Nanobody substitutions against a Burkholderiales VOC domain-containing protein

The target was a VOC domain-containing protein from Burkholderiales.

Target sequence: MPVTALHHFTIRCTPDELPPLLDFYTRVMRLTAGARPEIPAPGAWLYADGQPIVHLYAHLSTPDEPVNLATGHLDHISFRSRGIVEMREHLRAMDVPFAEAPIPGWAIQQLFLHDPRGLKIEMTFWMDQEEQGGAA

Starting nanobody (VHH), numbered sequentially along the chain: EVQLVESGGGLVQPGGSLRLSCAASGFRSYLYTMSWVRQAPGKGLEWIGRILYIGSTEYNPSLKSLVTISRDNSKNTLYLQMNSLRAEDTATYYCARGRLFGEAFDYWGQGTTVTVSS

All structures here were modelled, and every effect on binding was computed from those models rather than measured.

In round 1, R28→T + I54→D was predicted to bind far worse than the starting design. Binder R28, in CDR1, had formed a salt bridge with target D16 and lain against E17 and P63, while binder I54, in CDR2, had rested on target P97. Threonine cannot supply that positive charge, and aspartate replaces a nonpolar contact with an acid. The variant could not be placed reliably on the target, so its contacts were unknown.

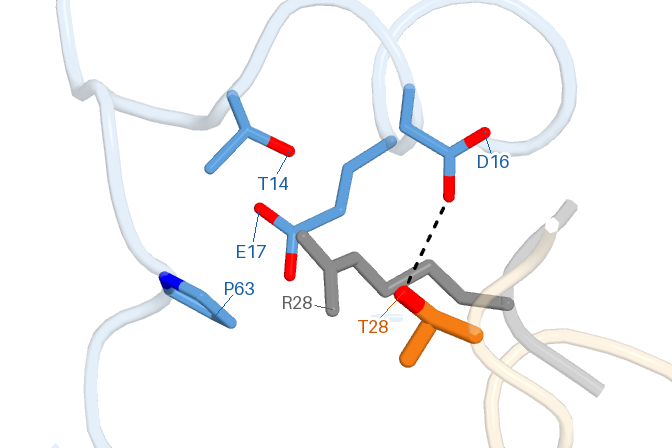
Binder R28→T beside target T14, D16, E17 and P63, with the old side chain gray, the new one orange and the target residues blue. The close-ups each come from a single predicted structure, whose polar contacts are dashed; the description keeps to bonds found in a majority of the models.

Round 2 tried L31→R + F101→Y, which was predicted to weaken binding greatly. Binder L31 had touched target E17, P20, P116 and R117, and binder F101, in CDR3, had sat among target D23, F24, V28, M94 and V96. No dependable model emerged. Arginine may have been repelled by target R117, or the tyrosine hydroxyl may have suited the mostly nonpolar patch poorly.

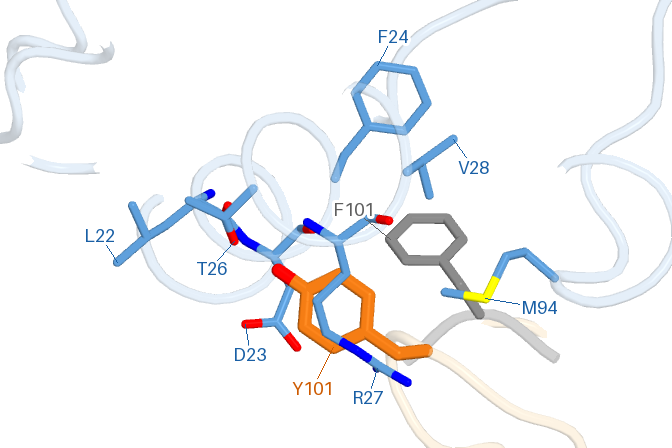
Binder F101→Y, laid onto the earlier design's pose, with target D23, F24, V28 and M94.

Y32→D + L52→I, in round 3, was predicted to bind much worse. Binder Y32 had leaned on target P20, whereas binder L52 had only grazed target D95 and P97. Losing an aromatic ring against proline is a plausible cost, but the new arrangement was uncertain and neither substitution was tested alone.

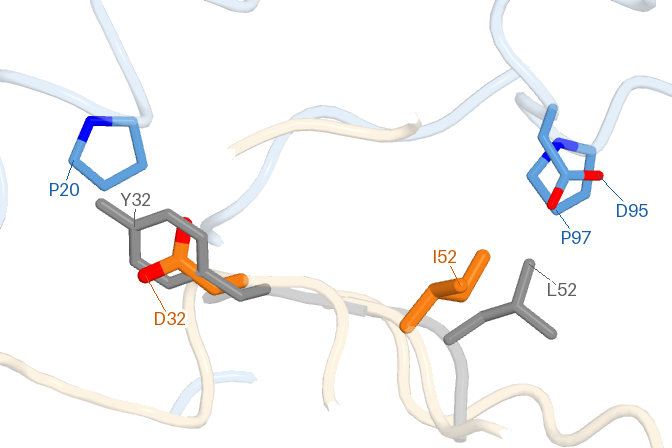
Binder Y32→D + L52→I with target P20, D95 and P97.

Round 4 made I54→D alone, and predicted binding weakened sharply. Isoleucine had offered a nonpolar surface to target P97, and the aspartate variant had no trustworthy placement. This substitution was therefore enough for a large loss in the starting design, possibly through lost packing or added negative charge.

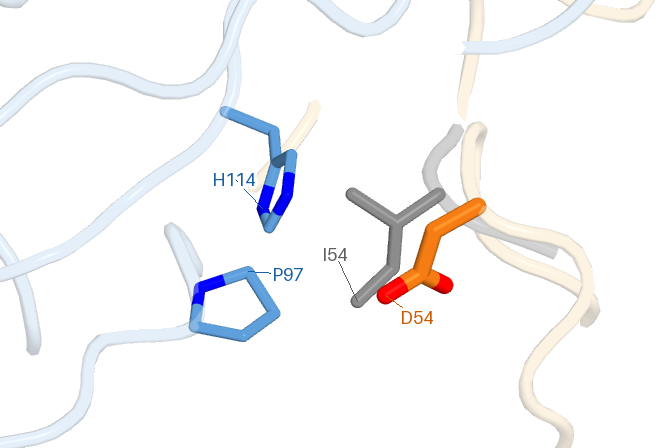
Binder I54→D, superimposed on the earlier design's pose, near target P97 and H114.

In round 5, R28→N + R50→K was predicted to bind worse. Both binder arginines had made salt bridges, R28 with target D16 and R50 with target D95. Asparagine is neutral, and lysine keeps the charge with less reach and fewer hydrogen-bond donors. Either bridge could have suffered, but the model was too uncertain to show this.

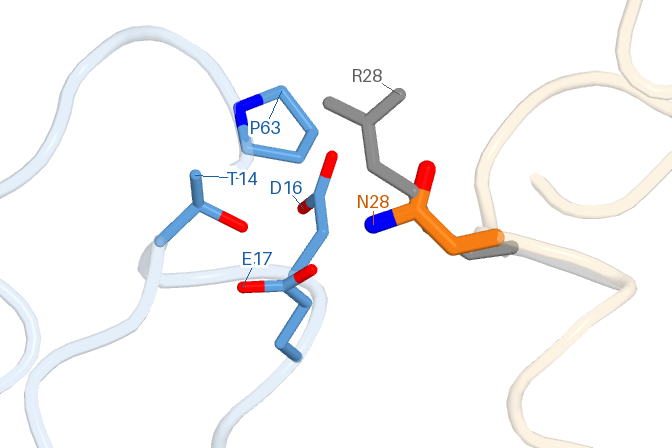
Binder R28→N near target T14, D16, E17 and P63.

Round 6 paired R28→Y + L31→I and was predicted to weaken binding. Tyrosine removed the charge facing target D16, while isoleucine moved a side-chain branch closer to the backbone where leucine had fitted against target P20 and P116. Without a reliable complex, both remained only possible causes.

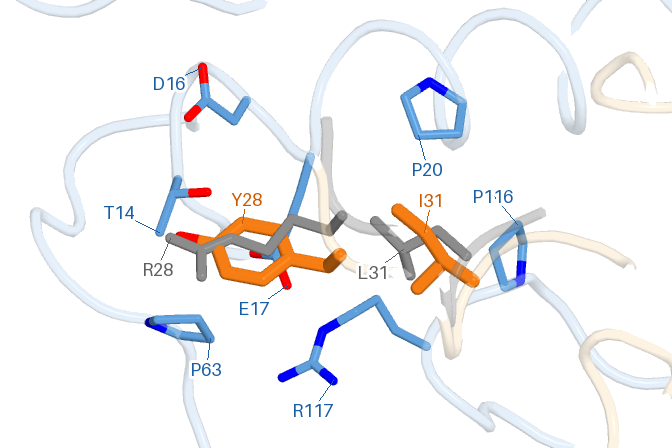
Binder R28→Y + L31→I with target D16, E17, P20, P63, P116 and R117.

With R28→S + Y32→N, round 7 was predicted to bind far worse. Smaller polar side chains replaced the arginine that reached target D16 and the ring that met target P20. They probably covered less of this helical stretch, although their contacts could not be established.

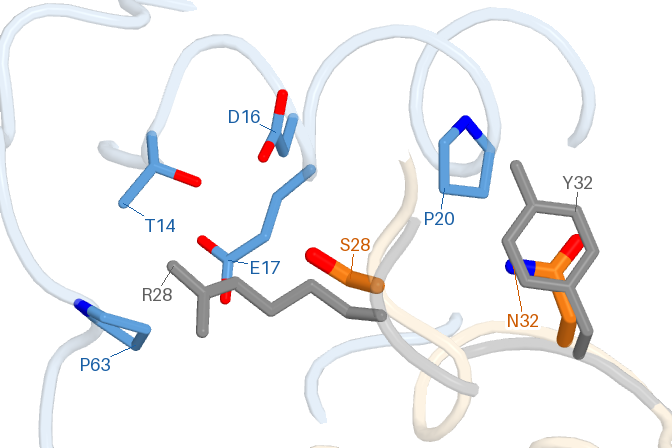
Binder R28→S + Y32→N beside target D16, E17, P20 and P63.

Round 8 tested L31→Y, which was predicted to weaken binding severely. Leucine had sat between target E17 and P20 in the helix and P116 and R117 in a loop. The variant gave no credible binding geometry, but the result suggested that this space suited a bulky ring poorly.

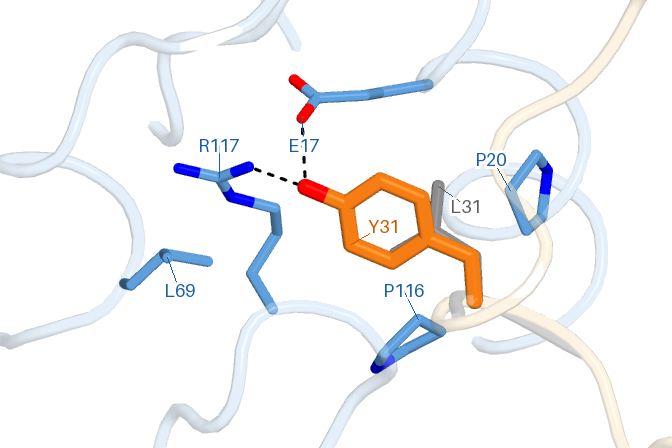
Binder L31→Y among target E17, P20, L69, P116 and R117.

In round 9, R28→T + E103→R was predicted to leave binding about unchanged, and the starting design remained the incumbent. Binder T28 kept no consistent contact with the target. In CDR3, E103 had formed a salt bridge with target R27, whereas R103 formed one with target D95, and the backbone hydrogen bond from binder L100 to target R27 disappeared. The new bridge may have offset these losses.

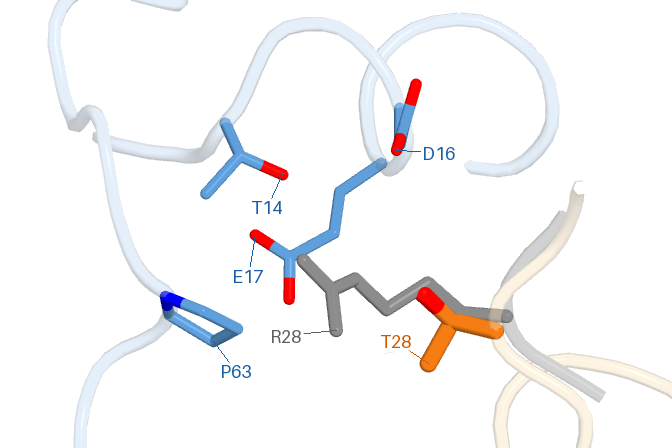
Binder R28→T with target T14, D16, E17 and P63.

Round 10 combined I54→D + E103→K, which was predicted to bind better and became the incumbent. Binder D54 only brushed target P97 and H114, and binder K103 lay against target D95, giving up the bridge to target R27. Binder Y53 gained contact with target P97, while binder L31 lost target R117 and binder Y32 lost target P20.

Since I54→D alone had been strongly unfavorable, the lysine appeared to drive the gain, at least in this pairing. A positive charge near target D95 is a likely reason, consistent with round 9, although no salt bridge was modelled for K103.

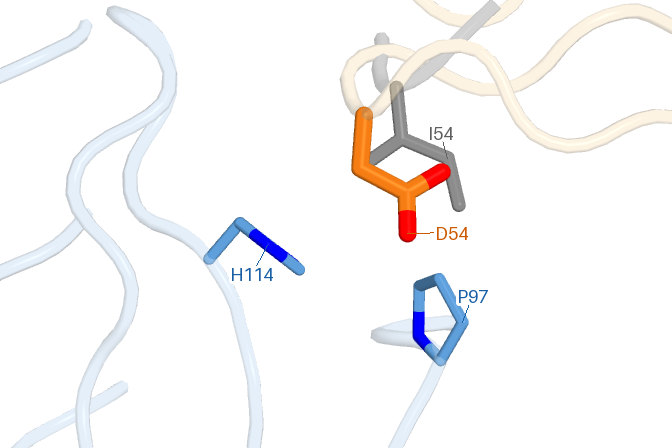
Binder I54→D beside target P97 and H114.

Round 11 applied R28→T alone to the new incumbent and was predicted to weaken binding. The salt bridge to target D16 and the packing against E17 and P63 went, and threonine made no lasting contact in return. This supported the idea that the position needed arginine's length and charge.

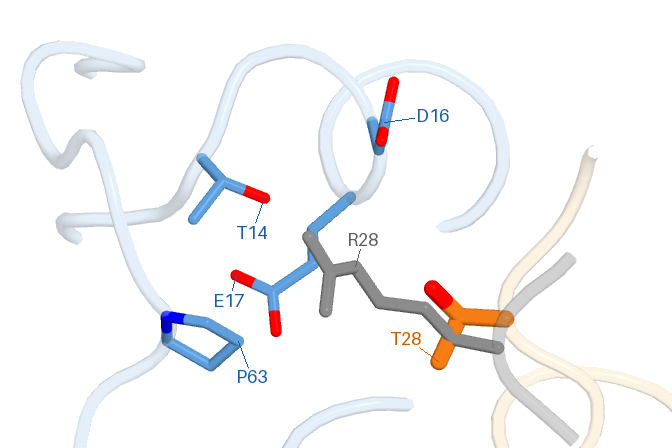
Binder R28→T near target T14, D16, E17 and P63.

G102→L, in round 12, was predicted to strengthen binding greatly and was carried forward. Binder G102, in CDR3, had shared a backbone-to-backbone hydrogen bond with target M94, whereas leucine only skimmed target M94 and D95. These contacts did not explain so large a gain. Leucine allows fewer backbone conformations than glycine and might have steadied the loop next to binder F101.

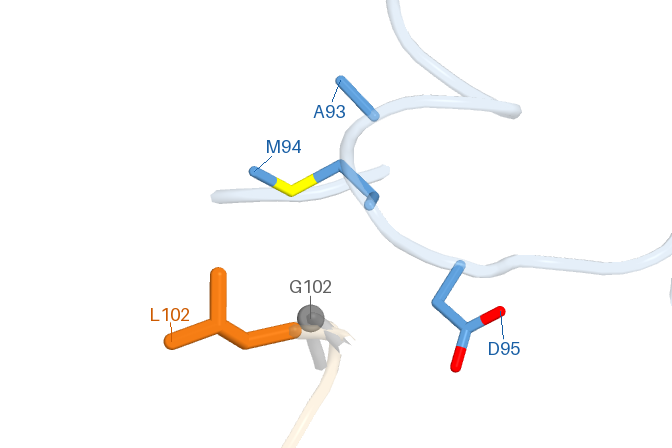
Binder G102→L with target A93, M94 and D95.

In round 13, L31→Q + D54→N was predicted to bind better, and both substitutions joined the incumbent. Binder Q31 retained leucine's packing against target E17, P20 and P116 and added a hydrogen bond to the E17 backbone. Binder D54 had by then settled against target H114, and N54 reached P97 as well. Binder R28 lost its contact with target E17.

Glutamine may have suited its site by offering a hydrogen-bond donor on a slim, neutral chain, while asparagine kept aspartate's shape without its charge. Their contributions could not be separated.

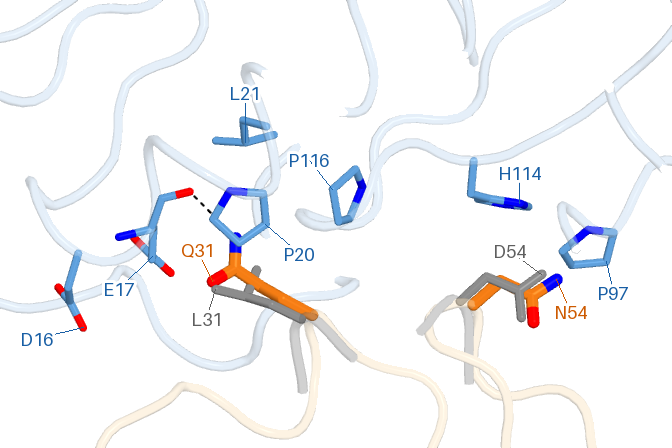
Binder L31→Q + D54→N with target E17, P20, P97, H114 and P116.

Round 14 tried R28→S, which was predicted to bind worse than the incumbent. Arginine had still bridged to target D16 and touched P63, whereas serine made only a glancing contact with target E17. Like threonine, it seemed too short to reach those partners and had no charge to offer.

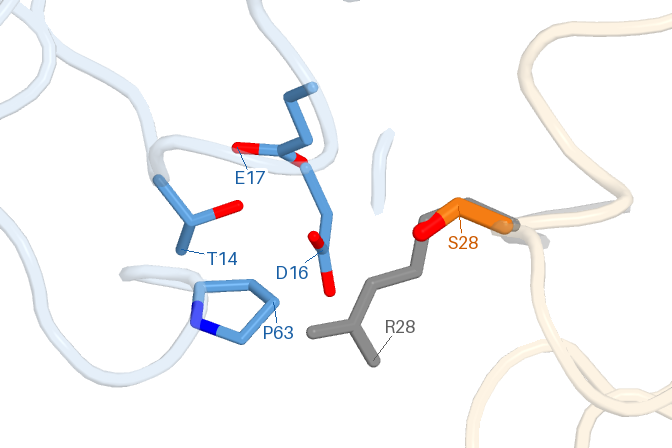
Binder R28→S beside target T14, D16, E17 and P63.

In round 15, F101→V + K103→H was predicted to weaken binding greatly. Valine is probably too small to span target F24, V28, M94 and V96 as phenylalanine had, and histidine, mostly neutral, would offer target D95 less attraction than lysine. The variant could not be positioned with confidence, and either substitution might have dominated.

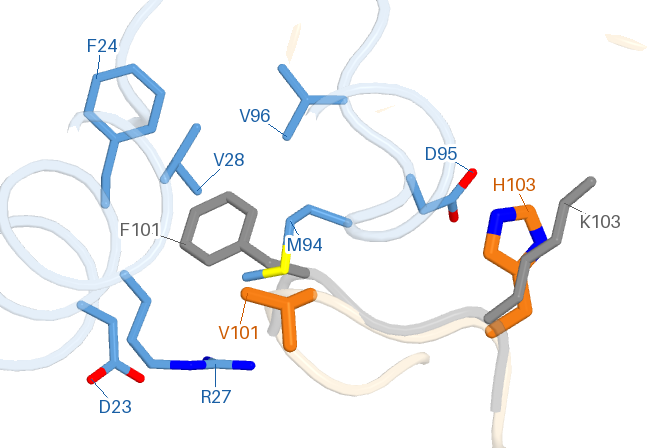
Binder F101→V + K103→H, laid onto the earlier design's pose, with target F24, R27, V28, M94, D95 and V96.

The best design overall was the incumbent from round 13, which carried L31→Q + I54→N + G102→L + E103→K relative to the start. It was predicted to bind far better than the starting design, and its interface was modelled with confidence.

Final sequence: EVQLVESGGGLVQPGGSLRLSCAASGFRSYQYTMSWVRQAPGKGLEWIGRILYNGSTEYNPSLKSLVTISRDNSKNTLYLQMNSLRAEDTATYYCARGRLFLKAFDYWGQGTTVTVSS

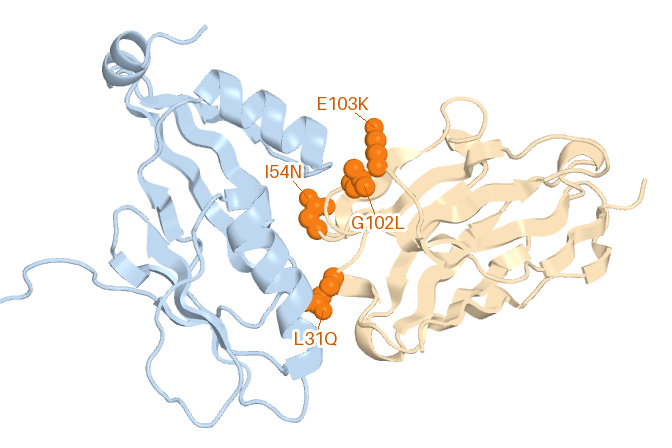
The whole final complex, with the target pale blue, the binder pale orange and the side chains that differ from the start as orange spheres.

The predictions favored a binder that met the target's acids with positive side chains: R28 at target D16, and R50 and K103 at target D95. They also favored keeping binder F101 against the nonpolar patch of target F24, V28, M94 and V96, although that position was only ever changed alongside another. Next to it, leucine was strongly preferred to glycine at binder position 102, despite little direct contact. Neutral amides did well together at binder positions 31 and 54, with Q31 bonding to the backbone of target E17 and N54 lying against target P97 and H114.

Several unchanged residues completed the modelled interface. Binder Y30 hydrogen-bonded to target E17, and binder Y32 and L100 covered target P20, with the L100 backbone also bonding to target R27. Binder L52 and Y53 rested on target P97, and Y53 hydrogen-bonded to the backbone of target H114.

The predictions argued against uncharged replacements for binder R28, a bulky ring at position 31, and aspartate at 54 while 103 remained glutamate. On the weaker evidence of paired substitutions, they also disfavored small polar residues at binder position 32 and either tyrosine or valine at 101.